# Side-chain swaps in a minibinder for an Activator of Hsp90 ATPase-like protein

The starting design, a 92-residue minibinder, rests mainly through a loop and its fourth helix on an Activator of Hsp90 ATPase-like protein from Flavobacteriaceae. All structures and outcomes here are computed, not measured.

Target: MKTLHFEIEIKAPVATVHTTMLDTEHFKDWISAFHPNSWFQGSWEKGATIQFLAKDDDGTLNGMSSRIRDHKPNELVRIEHQDYIKNGRVVTEDDSTESFSGALEEYHFEAIENGTRLKVRADTTKKYEDYFKETWPKALKRLKELCEREA

Starting binder: GEEEILRVMREALRRMRSGNEEDAEEALREAVEVLRDYVDENVEDEEIYEILDFLEDFPPGFHLMRYIVKFYFKKILRKLGIGNRETLKLLD

Computed backbone of the complex, before any changes:
């Protein structure tokens, strides 16, 4: 498991960035950089279960069941990925050598003079490293665009 | 040739759209075999071999699988010198 770090400065208040990032419709928009038909179900509250879902062309539902390990509004969101969702079902037994179980995804919000500095810490396996290095910046750029329209 | 590697890449991506994990894994393995043979004969690029090794062990059923495989197929085409815009669109 390897950790990637990303950073982007957004010309919008921290509260705007935090709200836009987690809002149902805006989330679908900026997360689409990874998979075009993606969304979430569940709660962002600390301790809650949240499912990150994607629908394939044939209607098959796949994704990741995760837990919110920490949530400090306007400061921190920490997600722990736990189990794959395959064909609509959470799969708790996985003997693959390349598992995302236990991987952390964190968002750190910092107020700066002209907006917000958003820092992302995301665990990845080596196989996905190059893909995420290319796609995370695209997702964050889209999030920036959405936030700056709302500001 | 180039037509054959494009055909196996497109076929693998097409079969990954189904919900059949075993078929998708088989299709990817078949594509990697053809690509490895092509690289052995033409390029022998260490970075391409590393990508092929990753693709052989790709976890079945990962929801980003098709998009990640497409990303690596495009990277291979670029390294082979045949990754022009029109050719890459054939994988979309």
């Amino acid at each position: 498991m390897k950790t990637l770090h990303f950073e982007i400065e957004i010309k919008a208040p921290v509260a705007t960035v935090h709200t836009t990032m987690l809002d149902t419709e805006h989330f679908k928009d900026w997360i689409s950089a990874f998979h075009p038909n993606s969304w979430f179900q569940g709660s962002w509250e600390k301790g809650a279960t949240i499912q990150f879902l994607a629908k394939d062309d044939d209607g098959t539902l796949n994704g990741m069941s995760s837990r919110i390990r920490d949530h400090k509004p306007n400061e921190l969101v920490r997600i722990e990925h736990q189990d794959y969702i395959k064909n609509g079902r959470v799969v708790t037994e996985d003997d693959s050598t390349e598992s995302f179980s236990g991987a952390l995804e964190e968002y750190h919000f910092e107020a700066i003079e002209n907006g917000t500095r958003l820092k992302v810490r995301a665990d990845t396996t080596k196989k996905y490293e190059d893909y995420f290095k290319e796609t995370w910046p695209k997702a964050l750029k889209r999030l920036k665009e959405l936030c700056e329209r709302e500001a | 040739g180039e037509e054959e590697i494009l055909r196996v890449m497109r076929e693998a991506l097409r079969r990954m759209r189904s919900g059949n994990e075993e078929d998708a894994e088989e299709a990817l393995r078949e594509a990697v075999e053809v690509l490895r043979d092509y690289v052995d004969e033409n390029v022998e690029d260490e970075e391409i071999y590393e990508i092929l090794d990753f693709l052989e062990d790709f976890p079945p059923g990962f929801h980003l699988m098709r998009y990640i495989v497409k990303f690596y197929f495009k990277k291979i085409l670029r390294k082979l010198g045949i990754g022009n815009r029109e050719t890459l669109k054939l994988l979309d």

Binder loop residues F62, H63 and L64 lie against a patch that includes target F34, Y84 and Y128. Helix 4 runs along target H35, Y131 and D130, while binder R17 and R66 pair with target D57. Each mutant is built on the best design so far and compared with it.

## F to L at position 54, R to N at position 66

Which direction does predicted binding move?

Result: Nowhere; it stays flat, and neither swap is kept. L54, in helix 3, only grazes target K127, and N66 gives up the salt bridge to target D57. A new bridge from binder E21 to target K86 may compensate.

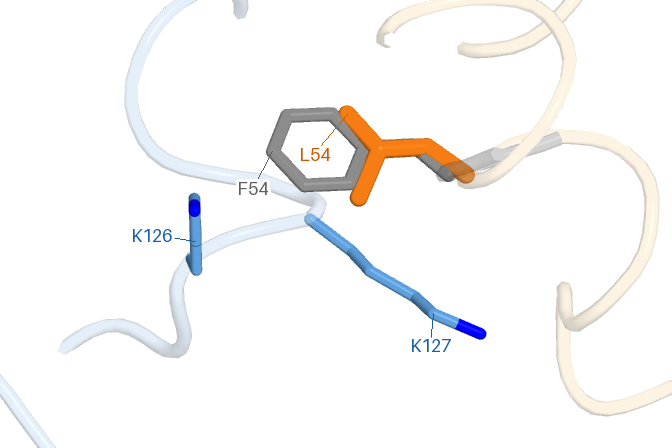
F to L at position 54 near target K126 and K127, with the old side chain gray, the new orange and target residues blue. Only one of the repeated predictions is pictured each time, with dashes for its possible hydrogen bonds; a bond that most other predictions lack is treated as absent in the text.

## F to L at position 54, L to Q at position 64

Is this mutant predicted to bind better?

Result: No, about the same, so it is set aside. L54 still touches target K126, but polar Q64 leaves the target's F34, H35 and F132. The contacts do not explain why this costs so little.

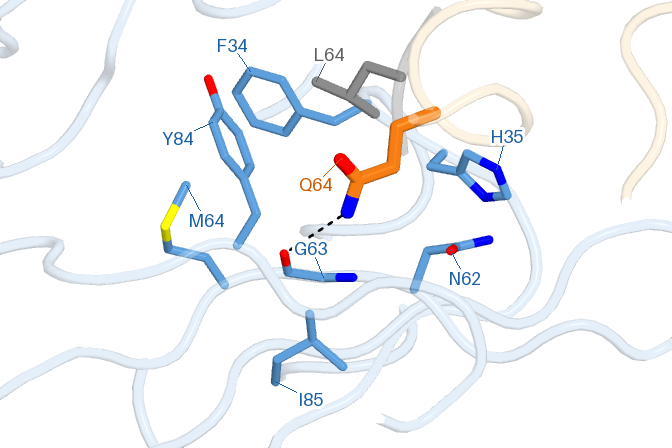
L to Q at position 64, with target F34, H35 and G63.

## G to D at position 61, H to F at position 63

Keep or toss, binding-wise?

Result: Keep; predicted binding improves. In the loop, G61 hardly reached target K86, whereas D61 forms a salt bridge with it and packs against target Y84. The more hydrophobic F63 retains target N62 and G63 and adds M64. Either swap could be responsible.

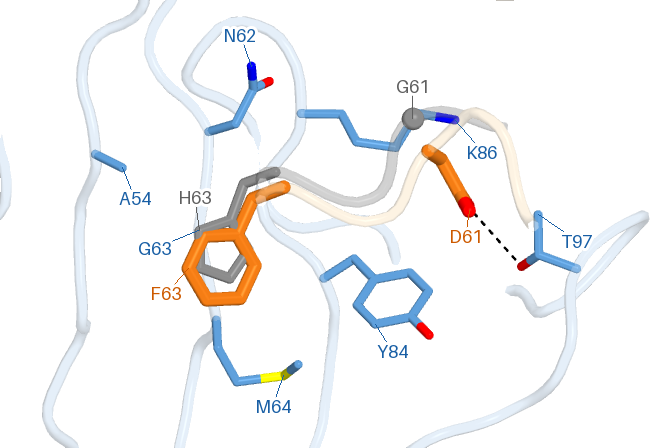
G to D at position 61 and H to F at position 63, with target M64, Y84 and K86.

## F to L at position 54, M to A at position 65, Y to E at position 67

Is this change neutral for predicted binding?

Result: No, it's highly beneficial, and all three swaps carry forward. L54 holds target K126 and K127, adding a backbone hydrogen bond. Position 65 has no lasting contact either way, and E67 keeps target H35 but loses P36 and Y131. Binder P59 and F62 gain packing, so trimming helix 4 may let the loop settle.

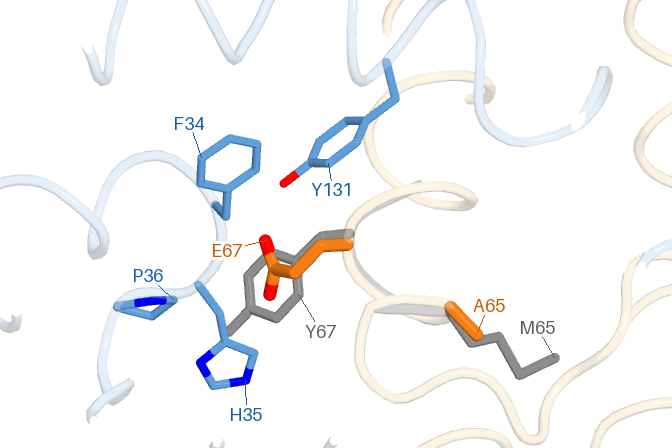
M to A at position 65 and Y to E at position 67, with target H35, P36 and Y131.

## D to R at position 57, D to P at position 61, I to L at position 68

Do these swaps reduce predicted affinity?

Result: Yes, sharply, so they are dropped. R57 gains a backbone hydrogen bond to target K127, and L68 keeps target Y128 and Y131. However, P61 removes the acid beside target K86 and stiffens the loop, where binder F58 loses its packing. Both effects could contribute.

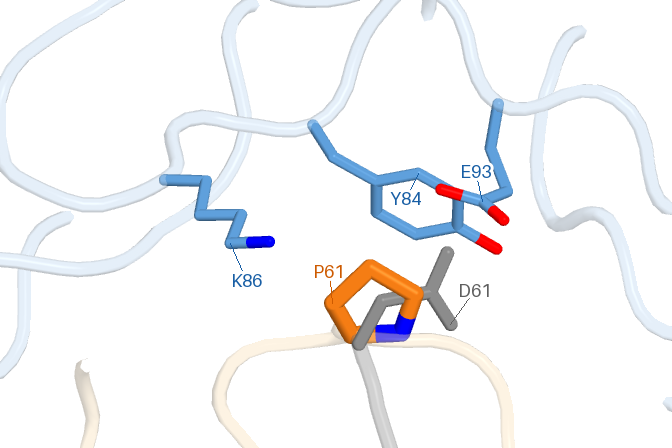
D to P at position 61, with target Y84 and K86.

## F to Q at position 62

Which way does predicted binding go?

Result: Upward, and Q62 is adopted. F62 sat among target M64, Y84, F100, Y128 and F132. Glutamine covers less but hydrogen-bonds to both tyrosines, while binder F63 gains target F52 and Y84. The tyrosine hydroxyls apparently make this site hospitable to an amide.

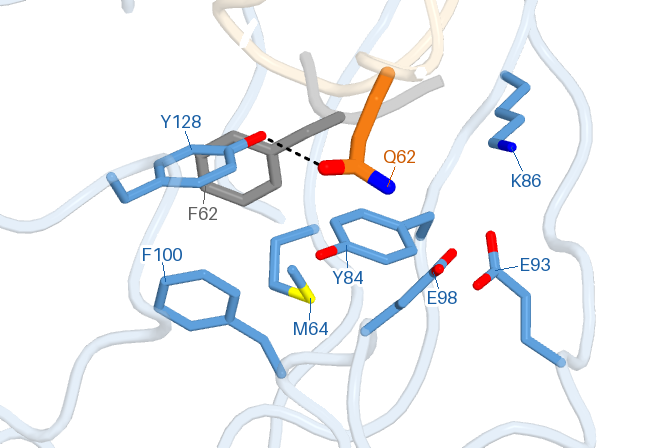
F to Q at position 62, with target Y84, F100 and Y128.

## Y to D at position 72

Does the modelled binder hold the target better?

Result: No, about the same, and Y72 stays. This helix 4 tyrosine hydrogen-bonds to the backbone of target K127 and rests on D130. Aspartate makes no lasting contact, suggesting that those interactions are dispensable.

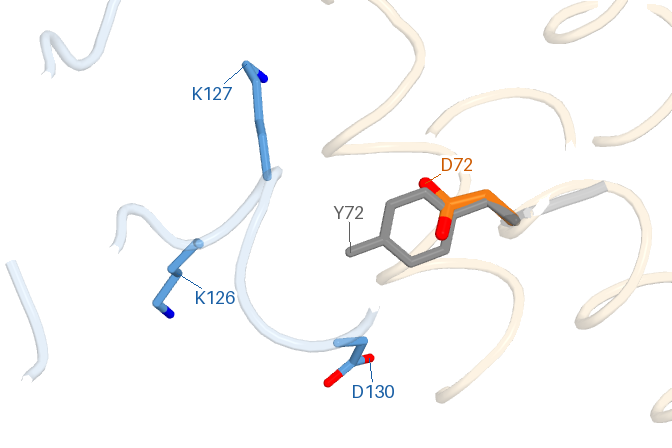
Y to D at position 72, with target K127 and D130.

## R to E at position 17, Y to F at position 72

Keep or toss, going by predicted binding?

Result: Toss; binding worsens. In helix 1, E17 replaces the salt bridge to target D57 with like charges side by side. F72 loses the hydrogen bond to target K127. Since the previous mutant tolerated that loss, the charge reversal is the likelier cause.

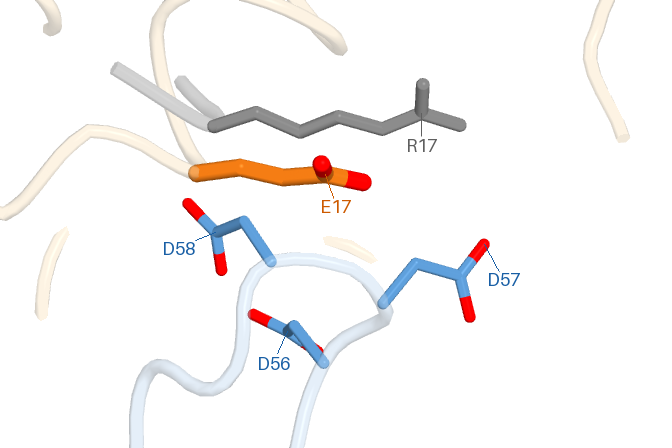
R to E at position 17, with target D56, D57 and D58.

## R to Q at position 17, Q to E at position 62, L to S at position 64

Is this a neutral change for computed binding?

Result: No, it's highly detrimental and is discarded. Q17 offers target D57 only a hydrogen bond. E62 loses its hydrogen bond to target Y84 and brings charge among aromatic rings, while little S64 scarcely reaches target F34. Glutamine at 64 was tolerated earlier, so losing leucine may not be the main cost.

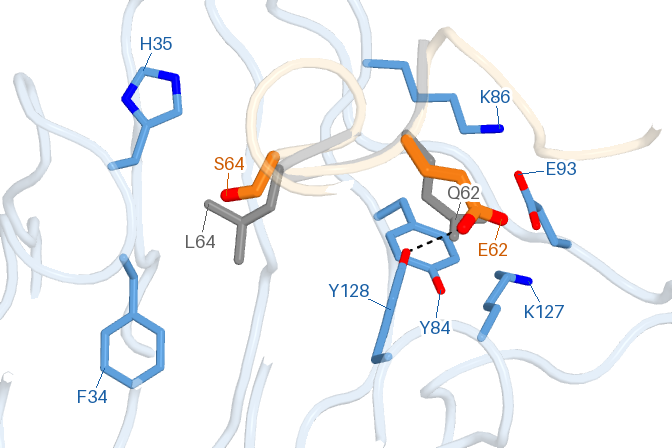
Q to E at position 62 and L to S at position 64, with target F34, Y84 and Y128.

## R to K at position 17, P to D at position 59, F to H at position 71

Does this mutant lower predicted affinity?

Result: Yes, greatly, and it is rejected. K17 stays positive but is too far from target D57 for a salt bridge. D59 leaves target K127 and pairs with K86, which binder D61 stops bridging. H71 keeps phenylalanine's packing and adds hydrogen bonds to target D130 and E134, evidently without rescuing the combination.

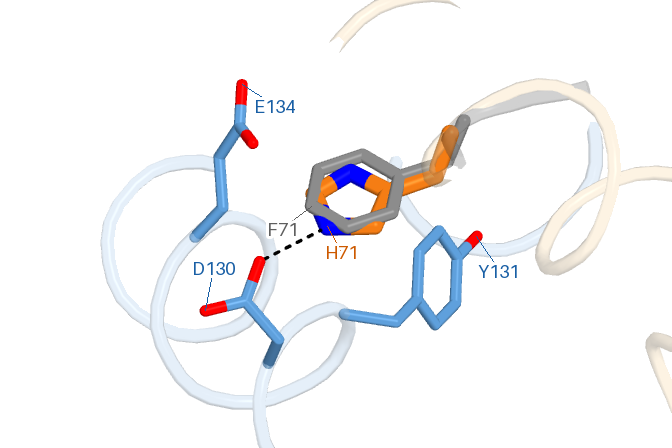
F to H at position 71, with target D130, Y131 and E134.

## R to M at position 17, F to V at position 58, Y to W at position 72

Which direction does modelled binding move?

Result: Steeply downward, so nothing is kept. M17 touches target D57 without a charge to pair with it. The shorter V58 loses target K127, and W72 keeps only target D130. Binder L54, D57 and P59 also lose contacts with that lysine, suggesting that this whole edge loosens.

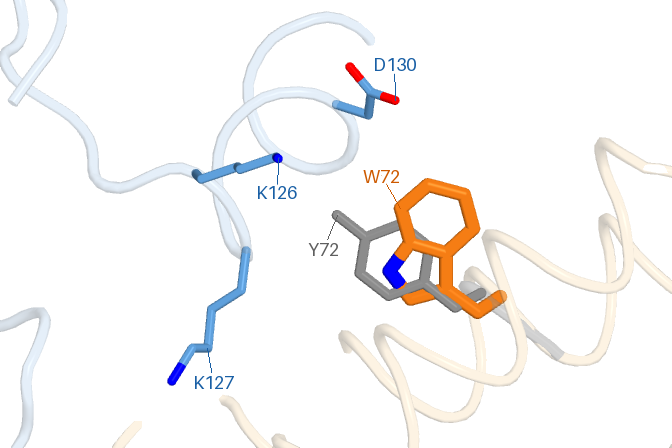
Y to W at position 72, with target K127 and D130.

## F to M at position 63, F to V at position 71, K to H at position 75

Is binding predicted to be better?

Result: No, far worse, and the mutant is dropped. The binder adopts a different pose. M63 moves from the patch around target G63 to W39 and Q41, V71 leaves target Y131 for V90, and H75 trades the salt bridge with target D130 for contact with target R67. The original side chains may jointly fix the orientation.

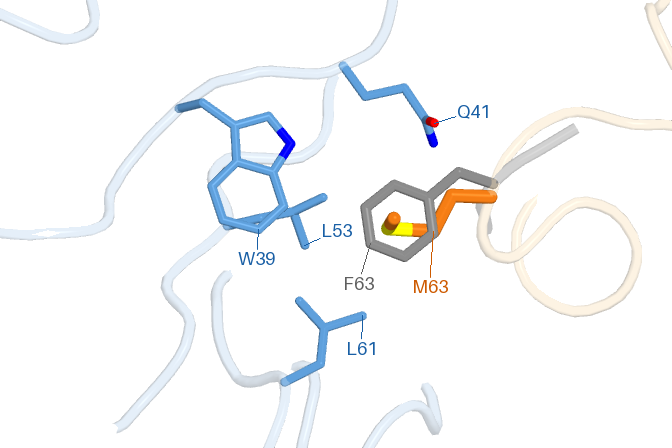
F to M at position 63, with the old binder overlaid on the new pose near target W39 and Q41.

## L to Y at position 54, F to M at position 63, F to I at position 71

Keep or toss, as far as binding goes?

Result: Toss; predicted binding worsens greatly. The binder cannot be placed reliably, so its new contacts are unknown. Y54 adds bulk where leucine met target K127. This mutant and the last both remove the rings at 63 and 71, hinting that at least one is an anchor.

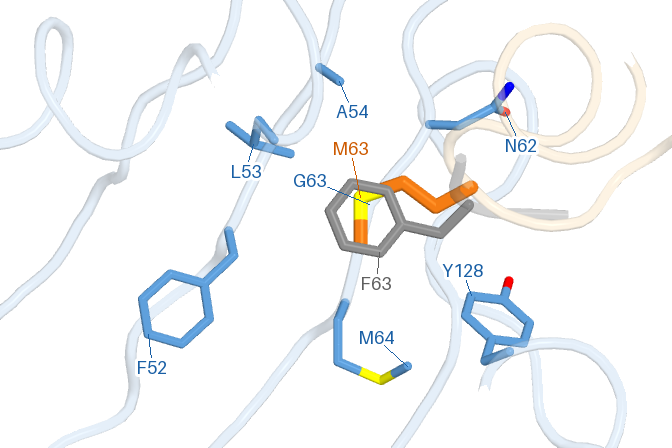
F to M at position 63, with the mutant overlaid on the earlier pose near target F52, G63 and M64.

## D to N at position 61, R to K at position 66, I to F at position 68

Are these swaps neutral for predicted binding?

Result: No, they're strongly detrimental and are left behind. Uncharged N61 loses the salt bridge to target K86. K66 merely brushes target D57, where arginine had no stable contact by now. F68 still meets target Y128 and Y131, but its ring may crowd them.

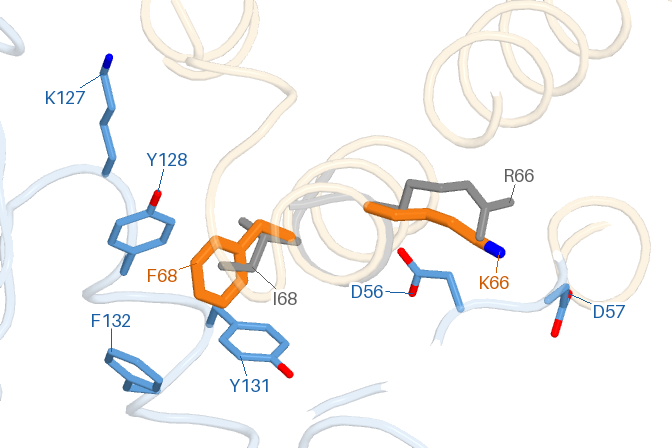
R to K at position 66 and I to F at position 68, with target D57, Y128 and Y131.

## P to V at position 60, Q to F at position 62, I to A at position 68

Does this combination reduce computed affinity?

Result: No, it raises it, and all three swaps are kept. Position 60 makes no lasting contact either way. F62 exchanges hydrogen bonds for packing on target M64, Y84, F100 and Y128, while A68 still reaches Y128 and Y131. Glutamine beat phenylalanine earlier, so the preference may depend on these neighbors, or they may supply the gain.

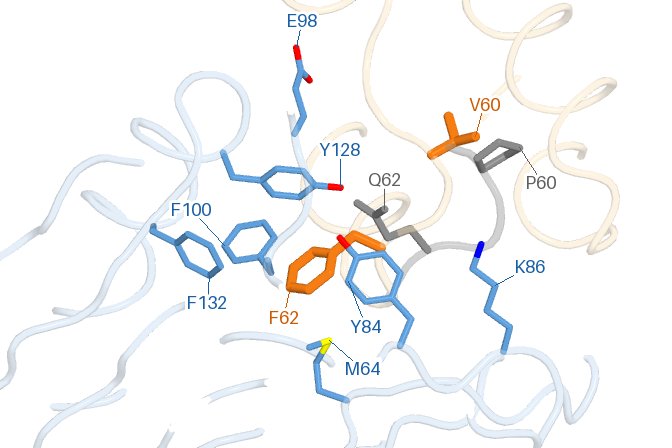
P to V at position 60 and Q to F at position 62, with target Y84, F100 and Y128.

## A to H at position 68, Y to R at position 72

Where does predicted binding go?

Result: Far downward, so both swaps are dropped. H68 touches the same target tyrosines as alanine, and R72 only skims target K127, D130 and Y131. Binder L54 and F58 lose their packing on that lysine, perhaps because bulk at 68 wedges the surfaces apart.

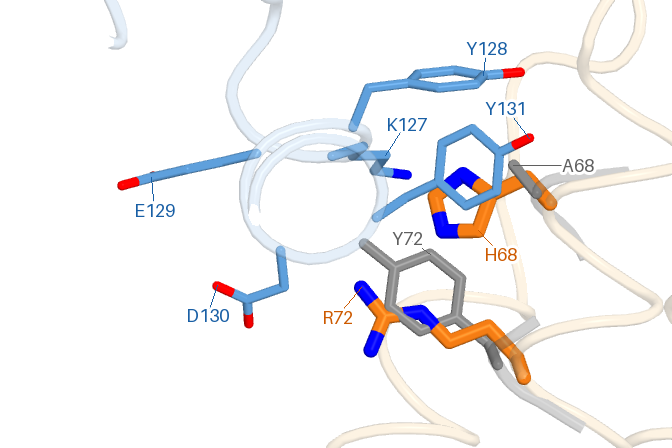
A to H at position 68 and Y to R at position 72, with target Y128, D130 and Y131.

## D to M at position 53, Y to F at position 72

Is this mutant expected to bind better?

Result: No, about the same, and it is not kept. Position 53, in helix 3, hardly meets target K127 with either side chain. F72 keeps target D130 but loses the hydrogen bond to K127, which again appears optional.

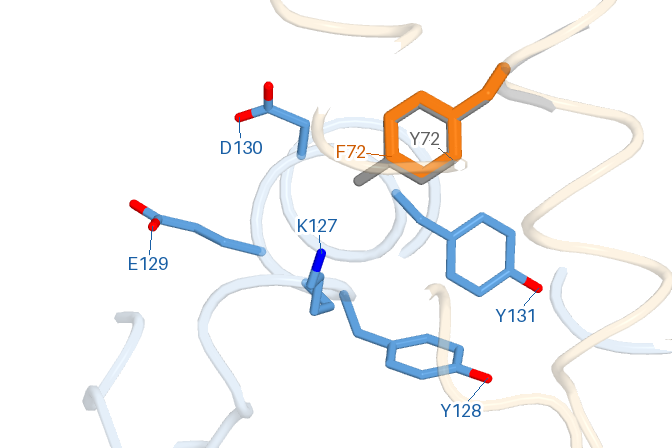
Y to F at position 72, with target K127 and D130.

## The best design and what the target wants

The best design carries L54, V60, D61, F63, A65, E67 and A68, with F62 restored. It has a confidently modelled interface and is predicted to bind far better than the start.

Final binder: GEEEILRVMREALRRMRSGNEEDAEEALREAVEVLRDYVDENVEDEEIYEILDLLEDFPVDFFLAREAVKFYFKKILRKLGIGNRETLKLLD

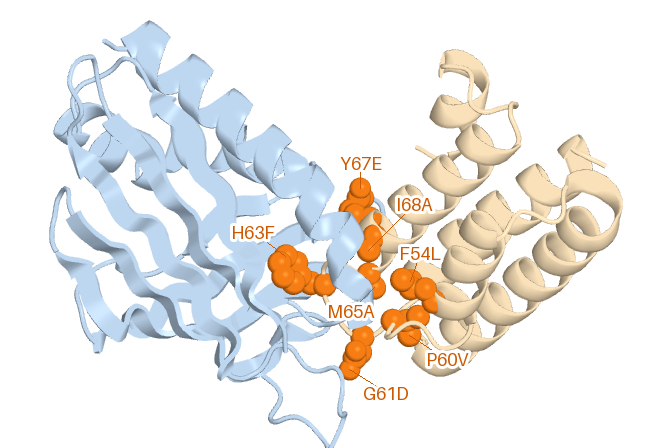
The final complex, with the target pale blue, the binder pale orange and side chains changed from the start as orange spheres.

The predictions favor a largely hydrophobic binder loop: F58 and P59 against target K127 and Y128, F63 over target G63 and M64, and phenylalanine or glutamine at 62 beside target Y84. In helix 4 they favor F71 against target Y131, with small A68 nearby. Around this core they favor complementary charges: binder R17 with target D57, binder D61 with target K86, and binder K75 with target D130. Binder positions 64 and 72 tolerate some substitutions.

The predictions argue against replacing R17, removing the acid at 61, putting a ring at 68, or losing the rings at 63 and 71 together. Those changes always came with other swaps, so their individual costs remain inferences.